# Mutating a minibinder against a Gp6-like connector protein

How does a small helical protein grip a surface that mixes oily side chains with charged ones? The site here, on the Gp6-like head-tail connector protein of Rarobacter faecitabidus, is built from strands and loops. Its nonpolar groups invite close packing, but its charged and polar groups must find new partners if a binder strips away their water.

Target sequence: MAWTPPDPDERFVTLKDFADYLKVAAWADDASNGPALDEALNSAISWCEGAVGPLGVDEVTYRVEPRGSSLLLPAFDLQEVVSVVSPSGVEVTPTSVRLAAAIVTLSSVEAGAYAVTVRPRVLPADSMRLAIKLVGSQLFTPRRGAGKQAGAITPVADTSGKTGFAIPNRAAEIVAPYLLPTI

Starting binder, 63 residues: SFRIKKLLKKAKRKMRKEYGDKGEKFVEKNKEKFEMFLEIFVDEGGYSDDEIVDLAIDSVLNR

Computed backbone of the complex, before any changes:
Amino acid sequence: MAWTPPDPDERFVTLKDFADYLKVAAWADDASNGPALDEALNSAISWCEGAVGPLGVDEVTYRVEPRGSSLLLPAFDLQEVVSVVSPSGVEVTPTSVRLAAAIVTLSSVEAGAYAVTVRPRVLPADSMRLAIKLVGSQLFTPRRGAGKQAGAITPVADTSGKTGFAIPNRAAEIVAPYLLPTI
Amino acid sequence: SFRIKKLLKKAKRKMRKEYGDKGEKFVEKNKEKFEMFLEIFVDEGGYSDDEIVDLAIDSVLNR
């Protein structure tokens, strides 16, 4: 099957925007060059969302089992908890919601996974898009670094996660204030 | 408070046991988040000190 670009492209950074950033706009729908460009973009988006959380979505649904009387969401600084649905499918009203900690407290607890829909924290969208483009550019350009013109080199996405890949300093600076805690 | 300081020290020891010096430094780097979660679980009540520490660790690590 020949590769075709996503249509519609609803990612936080579209393939067309990424290709434009790299000055290879024609590659966004080109079967020879598009797959590597697309792979680099997906990897950069995954990196950024792993670093700072969900991007470009109004709502996220987490499925979590209770710890004691509490649901601990893998998030911080939520804008809102929209709904809480029990394992039996019943919408429940929490006794408290702590948005900064992303903790929902229940009056009674059912065994199983609750579906908690939230509005995630606000992140500076244009800055996060730039960080993604910077990382994607580095994932895409190791072969381009030998040649000046993007169209003259067969694009290769380095998505292996090998120790030779380093996050560009500028991208790291952009995401630093928003990083989720890691060891 | 003295209880939060005690719980934070316990969290440091537990993280050091599991991750070595990196674990202890992680707690120090994220002291304010740890204190926030420790206070939340103390306020909820019904948890032992060990449970509060485990819950705070899980919360800061996002599991």
């Amino acid at each position: 099957m020949a590769w075709t670009p996503p249509d519609p492209d609803e990612r936080f950074v579209t393939l067309k925007d990424f290709a434009d950033y790299l000055k290879v706009a024609a590659w966004a729908d080109d079967a020879s060059n598009g797959p590597a460009l697309d792979e680099a973009l997906n990897s950069a988006i995954s990196w950024c969302e792993g670093a700072v959380g969900p991007l470009g979505v109004d709502e996220v649904t987490y499925r979590v089992e209770p710890r004691g009387s509490s649901l601990l969401l893998p998030a911080f600084d939520l804008q809102e908890v929209v709904s809480v649905v029990s394992p039996s499918g019943v919408e429940v009203t929490p006794t408290s919601v702590r948005l900064a900690a992303a903790i929902v407290t229940l009056s009674s607890v059912e065994a199983g996974a609750y579906a908690v829909t939230v509005r995630p924290r606000v992140l500076p969208a244009d800055s996060m898009r730039l960080a993604i483009k910077l990382v994607g550019s580095q994932l895409f350009t190791p072969r381009r670094g030998a040649g000046k013109q993007a169209g003259a080199i067969t694009p290769v996405a380095d998505t292996s996660g090998k120790t030779g890949f380093a996050i560009p300093n500028r991208a790291a600076e952009i995401v630093a204030p928003y990083l989720l805690p890691t060891i | 408070s003295f209880r939060i300081k005690k719980l934070l020290k316990k969290a440091k020891r537990k993280m050091r046991k599991e991750y070595g010096d990196k674990g202890e430094k992680f707690v120090e780097k994220n002291k304010e988040k740890f204190e926030m979660f420790l206070e939340i679980f103390v306020d909820e009540g019904g948890y032992s000190d060990d449970e509060i520490v485990d819950l705070a660790i899980d919360s800061v690590l996002n599991r």

Every structure and binding outcome described here is a computational prediction, not a measurement.

In the starting model, the binder's second helix makes most of the contacts. Its F26 lies against the target's C-terminal P181, T182 and I183. Further along, binder F37, I40 and F41 gather around target I103, and binder E44 forms a salt bridge with target R98. Each variant is compared with the baseline, the best design up to that point.

## Y47Q and V60S

Introduced into this binder, Y47Q and V60S are a predicted setback for binding. In the baseline, the binder's loop residue Y47 hydrogen-bonds to the backbone of target S69, and V60, in the third helix, rests against target P181. Neither replacement keeps a stable contact, and the binder shifts, losing links to target L72, S70 and A75. Glutamine's shorter reach or serine's polarity could be responsible, but this pair cannot separate them.

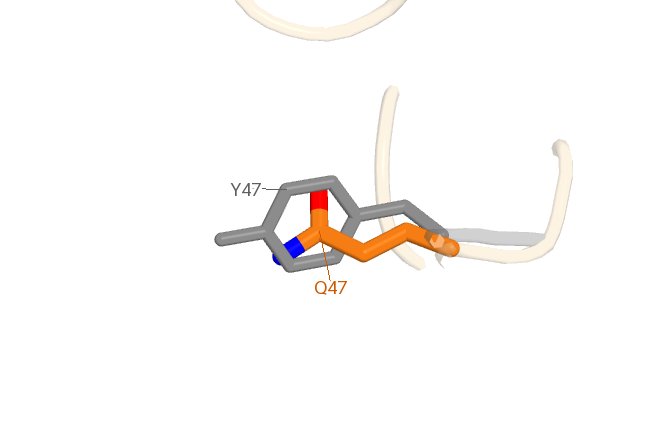
Y47Q, with the old binder overlaid on the new pose and no target residue near enough to draw; close-ups show old side chains in gray, new ones in orange and target residues in blue. In every panel, a dashed line is a polar contact in that particular model; the description keeps to bonds found in a majority of the models.

## I40W

I40W on the binder sends predicted binding far below the baseline. I40, in the second helix, sits against target I103 and R98, whose side chain has a nonpolar stem. With tryptophan, no reliable binding arrangement emerges. The large, rigid indole probably does not fit the space that isoleucine fills.

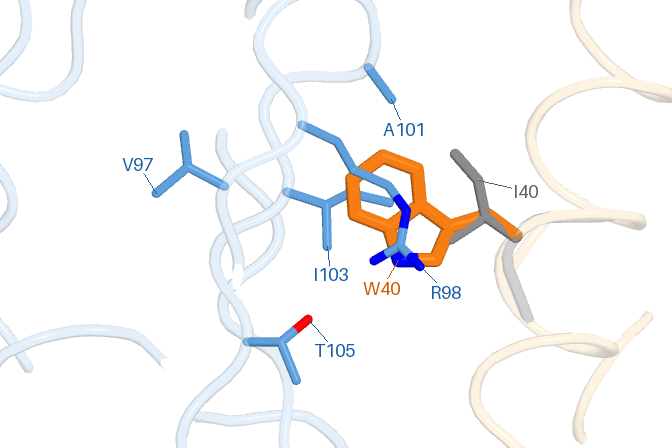
I40W overlaid on the earlier design's pose, with target V97, R98, A101, I103 and T105.

## V60I

Under V60I, the interface is expected to become stronger. Both side chains touch target P181, and isoleucine's extra carbon may cover the proline ring more fully. The gain comes even though binder N62 loses its contact with target F76 and its hydrogen bond to the A75 backbone. V60I joins the baseline.

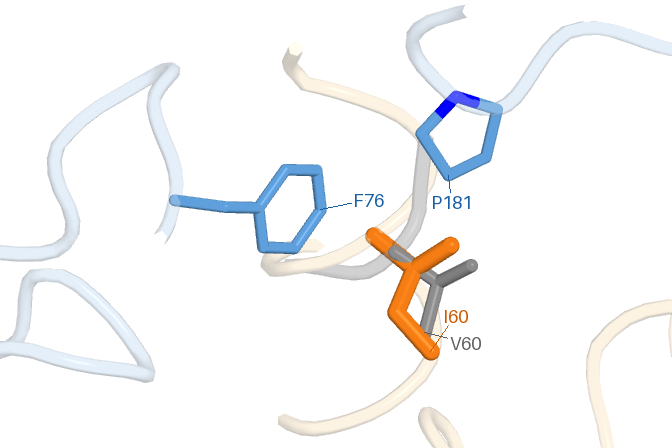
V60I beside target F76 and P181.

## F41L

In the F41L variant, the modelled interaction with the target is strengthened. F41, in the second helix, lies against target L72 and I103, whereas leucine only grazes I103, so local packing does not explain the gain.

The neighbors may matter more. Binder D43 gains a salt bridge with target R98, E44 settles against target T105, and Y47 hydrogen-bonds to the backbone of target R67, although binder M15 leaves target I183. The baseline now carries V60I and F41L.

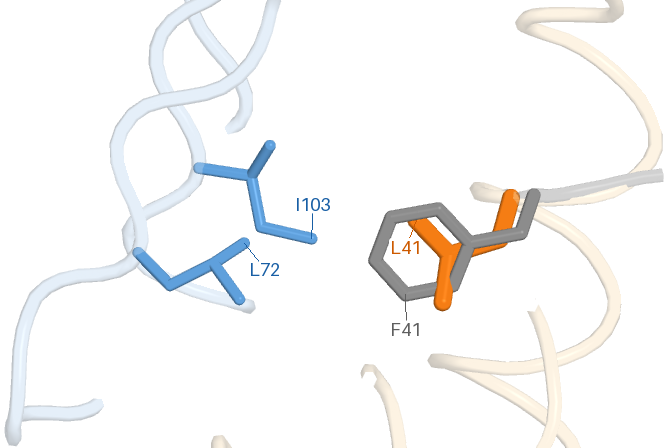
F41L beside target L72 and I103.

## I40K and Y47H

Introduced together, I40K and Y47H are a large setback for predicted binding. Binder I40 gives up target R98 and I103, and Y47 gives up its contacts along target R67 to S70. Neither new residue engages the target consistently, and the binder docks differently. Lysine plausibly suffers beside the positive R98, while histidine may be too short to stand in for tyrosine. Either or both could be the cause.

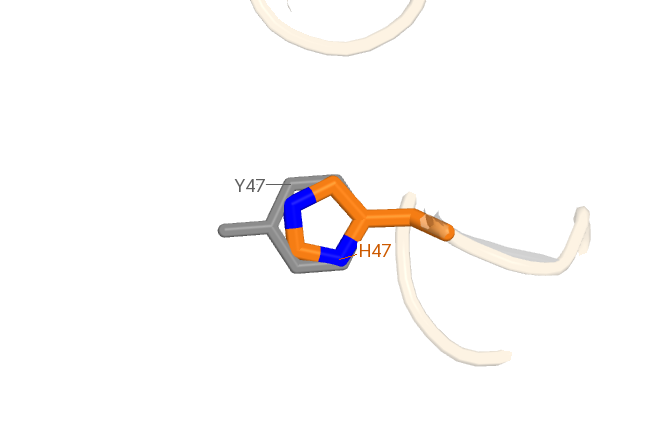
Y47H, with the old binder overlaid on the new pose and no target residue close enough to draw.

## K22W and E44N

K22W and E44N on the binder put predicted binding well below the baseline. The two sit at opposite ends of the second helix. K22 touches target I183, while E44 pairs with target R98 and hydrogen-bonds to T105. The variant cannot be placed with confidence. Asparagine is shorter than glutamate and cannot form a salt bridge, but the bulk added at position 22 may also contribute.

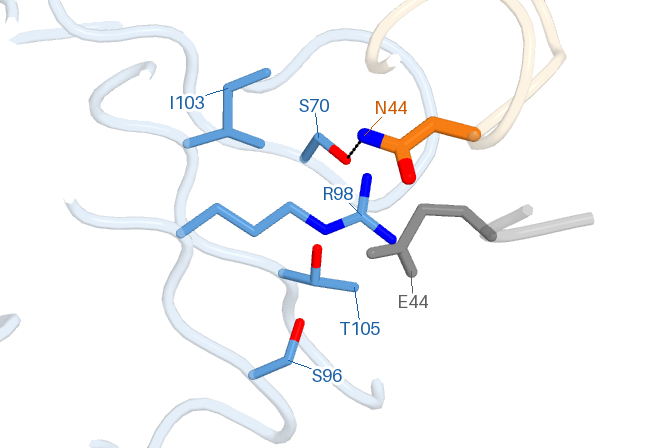
E44N with target S70, S96, R98, I103 and T105.

## F26L

Under F26L, the interface is expected to become much weaker. The ring of binder F26 spans target P181, T182 and I183, and with leucine the model finds no dependable pose. Leucine is still hydrophobic, so that property alone seems insufficient. It may lose the ring's broad contact without offering another way to hold the target's tail.

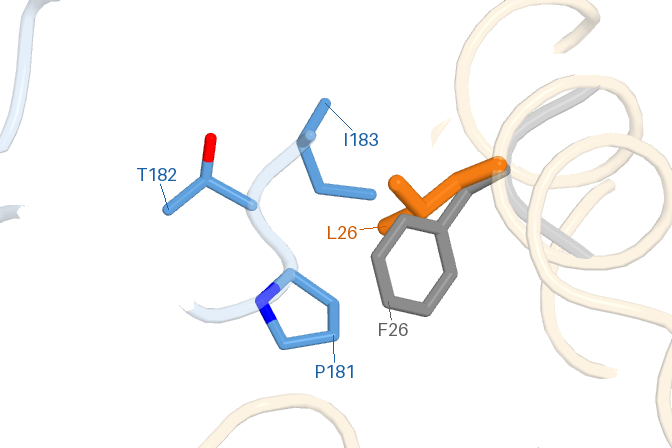
F26L overlaid on the earlier design's pose, with target P181, T182 and I183.

## I40V

In the I40V variant, the computed interaction is greatly weakened. Valine still touches target R98 and I103. Elsewhere, binder Y47 loses its hydrogen bonds to the target backbone at R67 and S69, and binder L55 leaves target L72. Binder R63 gains contacts along target L73 to A75, evidently without making up the difference.

Since both a larger and a smaller side chain fare badly, position 40 appears to need a close fit, perhaps because it sets how the whole helix sits.

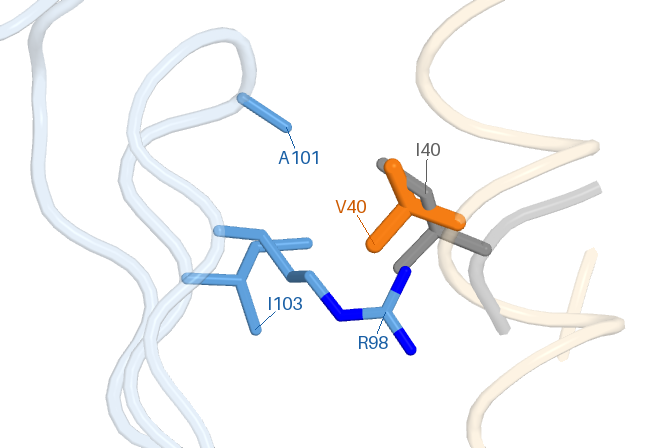
I40V beside target R98, A101 and I103.

## E44R

Introduced into this binder, E44R is a major setback for predicted binding. Binder E44 pairs with target R98 and hydrogen-bonds to T105. Arginine keeps no lasting contact, and the binder adopts another pose. The likely reason is charge reversal, which turns attraction to R98 into repulsion.

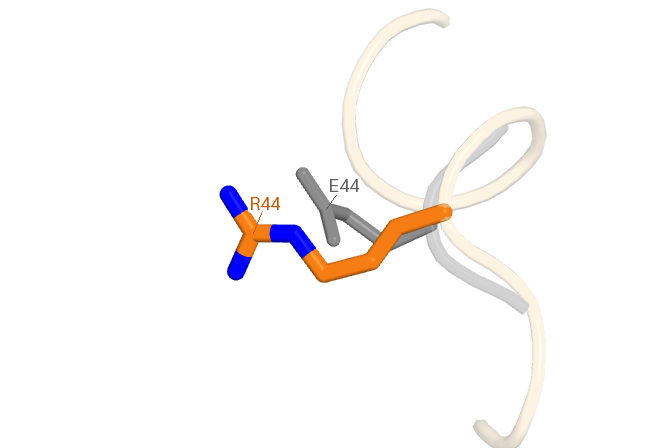
E44R, with the old binder overlaid on the new pose and no target residue near enough to show.

## M36D and L41F

M36D and L41F on the binder raise predicted binding above the baseline. In the second helix, M36 rests on target A100 and A101. Aspartate instead lies against R98 and A101 and hydrogen-bonds to the A101 backbone. Position 41 regains its original phenylalanine, which now meets target R67, where leucine had only brushed I103.

The binder shifts as well. Its E32 and K33 reach target A100, and K33 forms a salt bridge with target D77. Binder F37 leaves target F76, while D43 and E44 lose their bridges to R98, and E44 pairs with R67 instead.

An acid near R98 and a ring against an arginine are both chemically reasonable, but neither mutation can take the credit alone. Both are kept, so the baseline differs from the start by M36D and V60I.

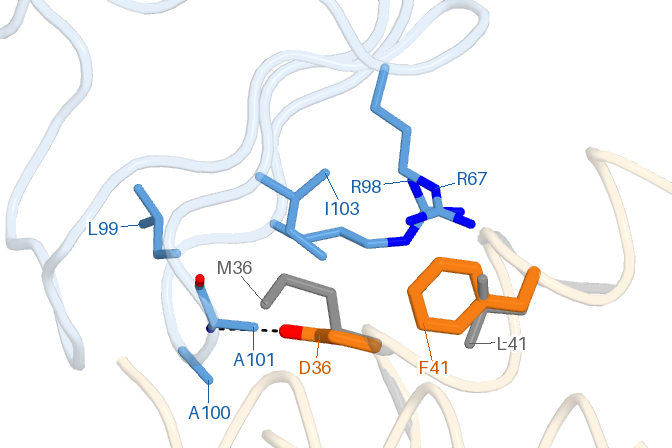
M36D and L41F, with the old binder overlaid on the new pose, near target R67, R98, L99, A100, A101 and I103.

## K33D and F41K

Under K33D and F41K, the interface is expected to become far weaker. Binder K33 lies along target F76, A100 and P181 and pairs with D77, while F41 rests on target R67. Neither replacement holds a contact, and the docking changes. Each mutation puts a charge where it could meet a like one, aspartate near D77 and lysine near R67, though their separate costs are unknown.

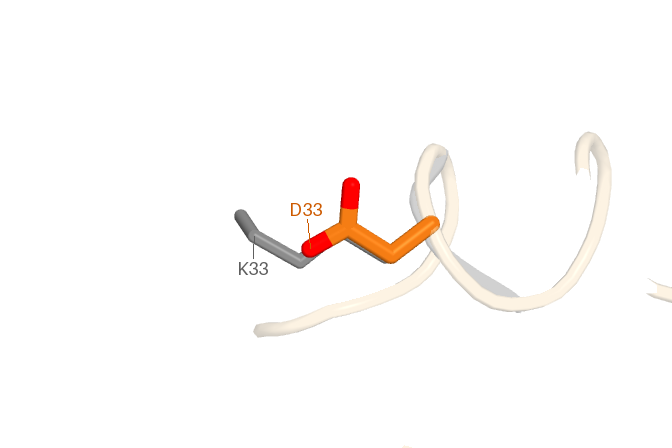
K33D, with the old binder overlaid on the new pose and no target residue close enough to appear.

## F26K and F37H

In the variant with F26K and F37H, the predicted interaction is roughly preserved. Binder K26 keeps only P181 of the phenylalanine's packing partners but hydrogen-bonds to the target backbone at P181 and T182. H37 retains F37's contacts with target A101 and I103 and loses L72. Other contacts reshuffle: binder D36, for example, trades its hydrogen bond to A101 for a salt bridge with R98.

Lysine may hold the tail through polar bonds that leucine could not make, although H37 could also be compensating. The baseline is unchanged.

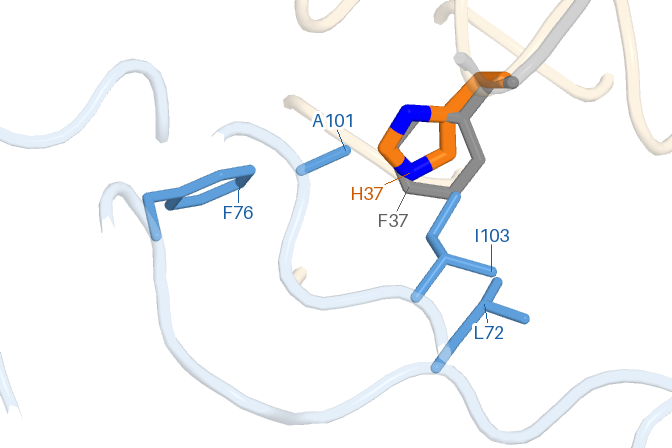
F37H with target L72, F76, A101 and I103.

## N30E

Introduced into this binder, N30E is about neutral for predicted binding. Asparagine and glutamate both touch target P181 from the second helix, suggesting that this contact depends little on the polar tip of the side chain. The baseline keeps N30.

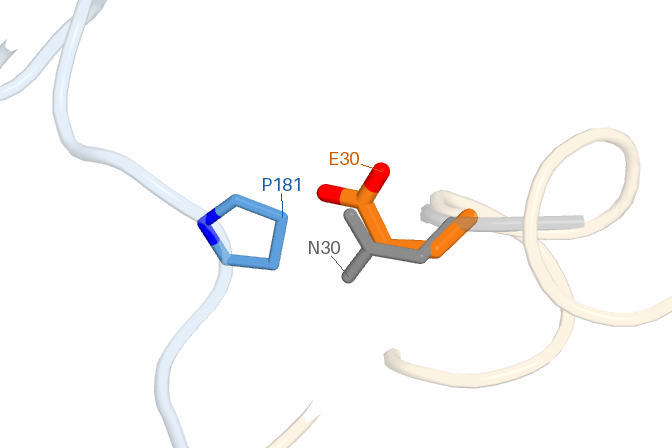
N30E beside target P181.

## L61D

L61D on the binder brings predicted binding sharply down from the baseline. L61, in the third helix, covers target I183. Aspartate turns up in a different pose altogether, forming a salt bridge with target R98 and a hydrogen bond to the A101 backbone. Attractive new contacts can thus accompany a poorer complex, here probably because a nonpolar anchor on the tail is gone.

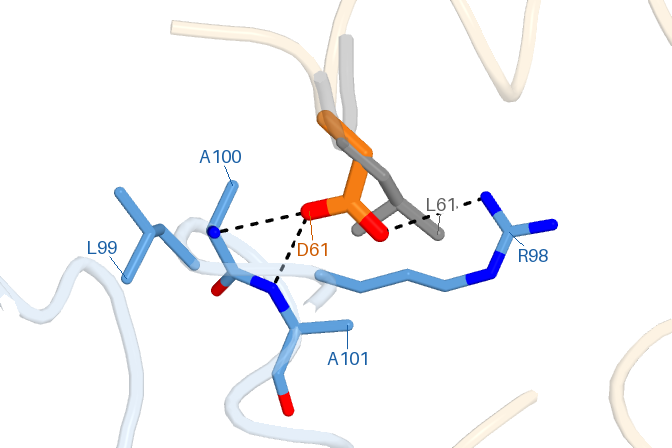
L61D, with the old binder overlaid on the new pose, near target R98, L99, A100 and A101.

## E44K

Under E44K, the interface is expected to become much weaker. In this baseline, binder E44 pairs with target R67, and lysine leaves no trustworthy pose. Every replacement tried at position 44 removes the negative charge and ranks far lower, suggesting that an acid is needed whichever arginine it faces.

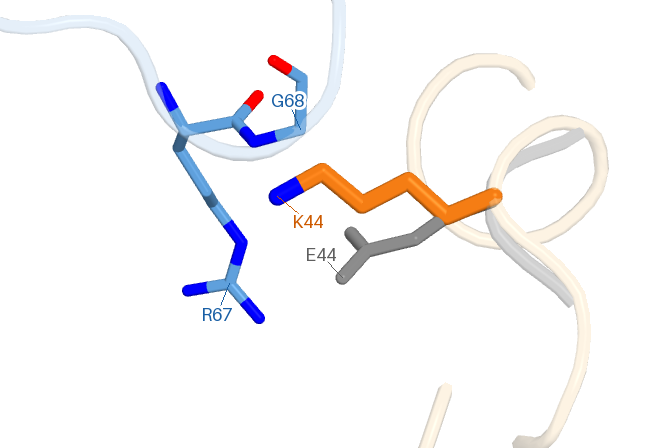
E44K overlaid on the earlier design's pose, with target R67 and G68.

## The final design

The best design carries M36D and V60I. It is predicted to bind far better than the start, and its interface is modelled with confidence.

Final sequence: SFRIKKLLKKAKRKMRKEYGDKGEKFVEKNKEKFEDFLEIFVDEGGYSDDEIVDLAIDSILNR

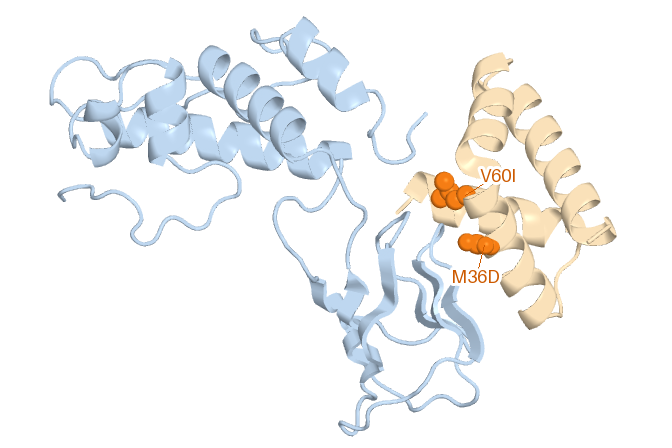
The whole final complex, with the target in pale blue, the binder in pale orange and the side chains that differ from the start as orange spheres.

## What this target wants from a binder

The predictions favor a closely fitted nonpolar center, with binder I40 against target L72, R98 and I103 and F37 beside it. At the target's tail, they favor F26 across P181 to I183 and a nonpolar L61 on I183. Isoleucine is preferred to valine at binder position 60, although it makes no steady target contact in the final model.

Around these anchors, the favored charges complement the target's: binder E44 faces R67, D36 and E39 lie by R98, and K33 pairs with D77. Binder F41 and Y47 also engage R67. The support for D36, K33 and Y47 comes from paired mutations, and the better residue at position 41 may depend on the pose.

The models argue against resizing I40, putting a positive charge at 44, leucine at 26 or aspartate at 61. They leave room for glutamate at 30, and for lysine at 26 together with histidine at 37.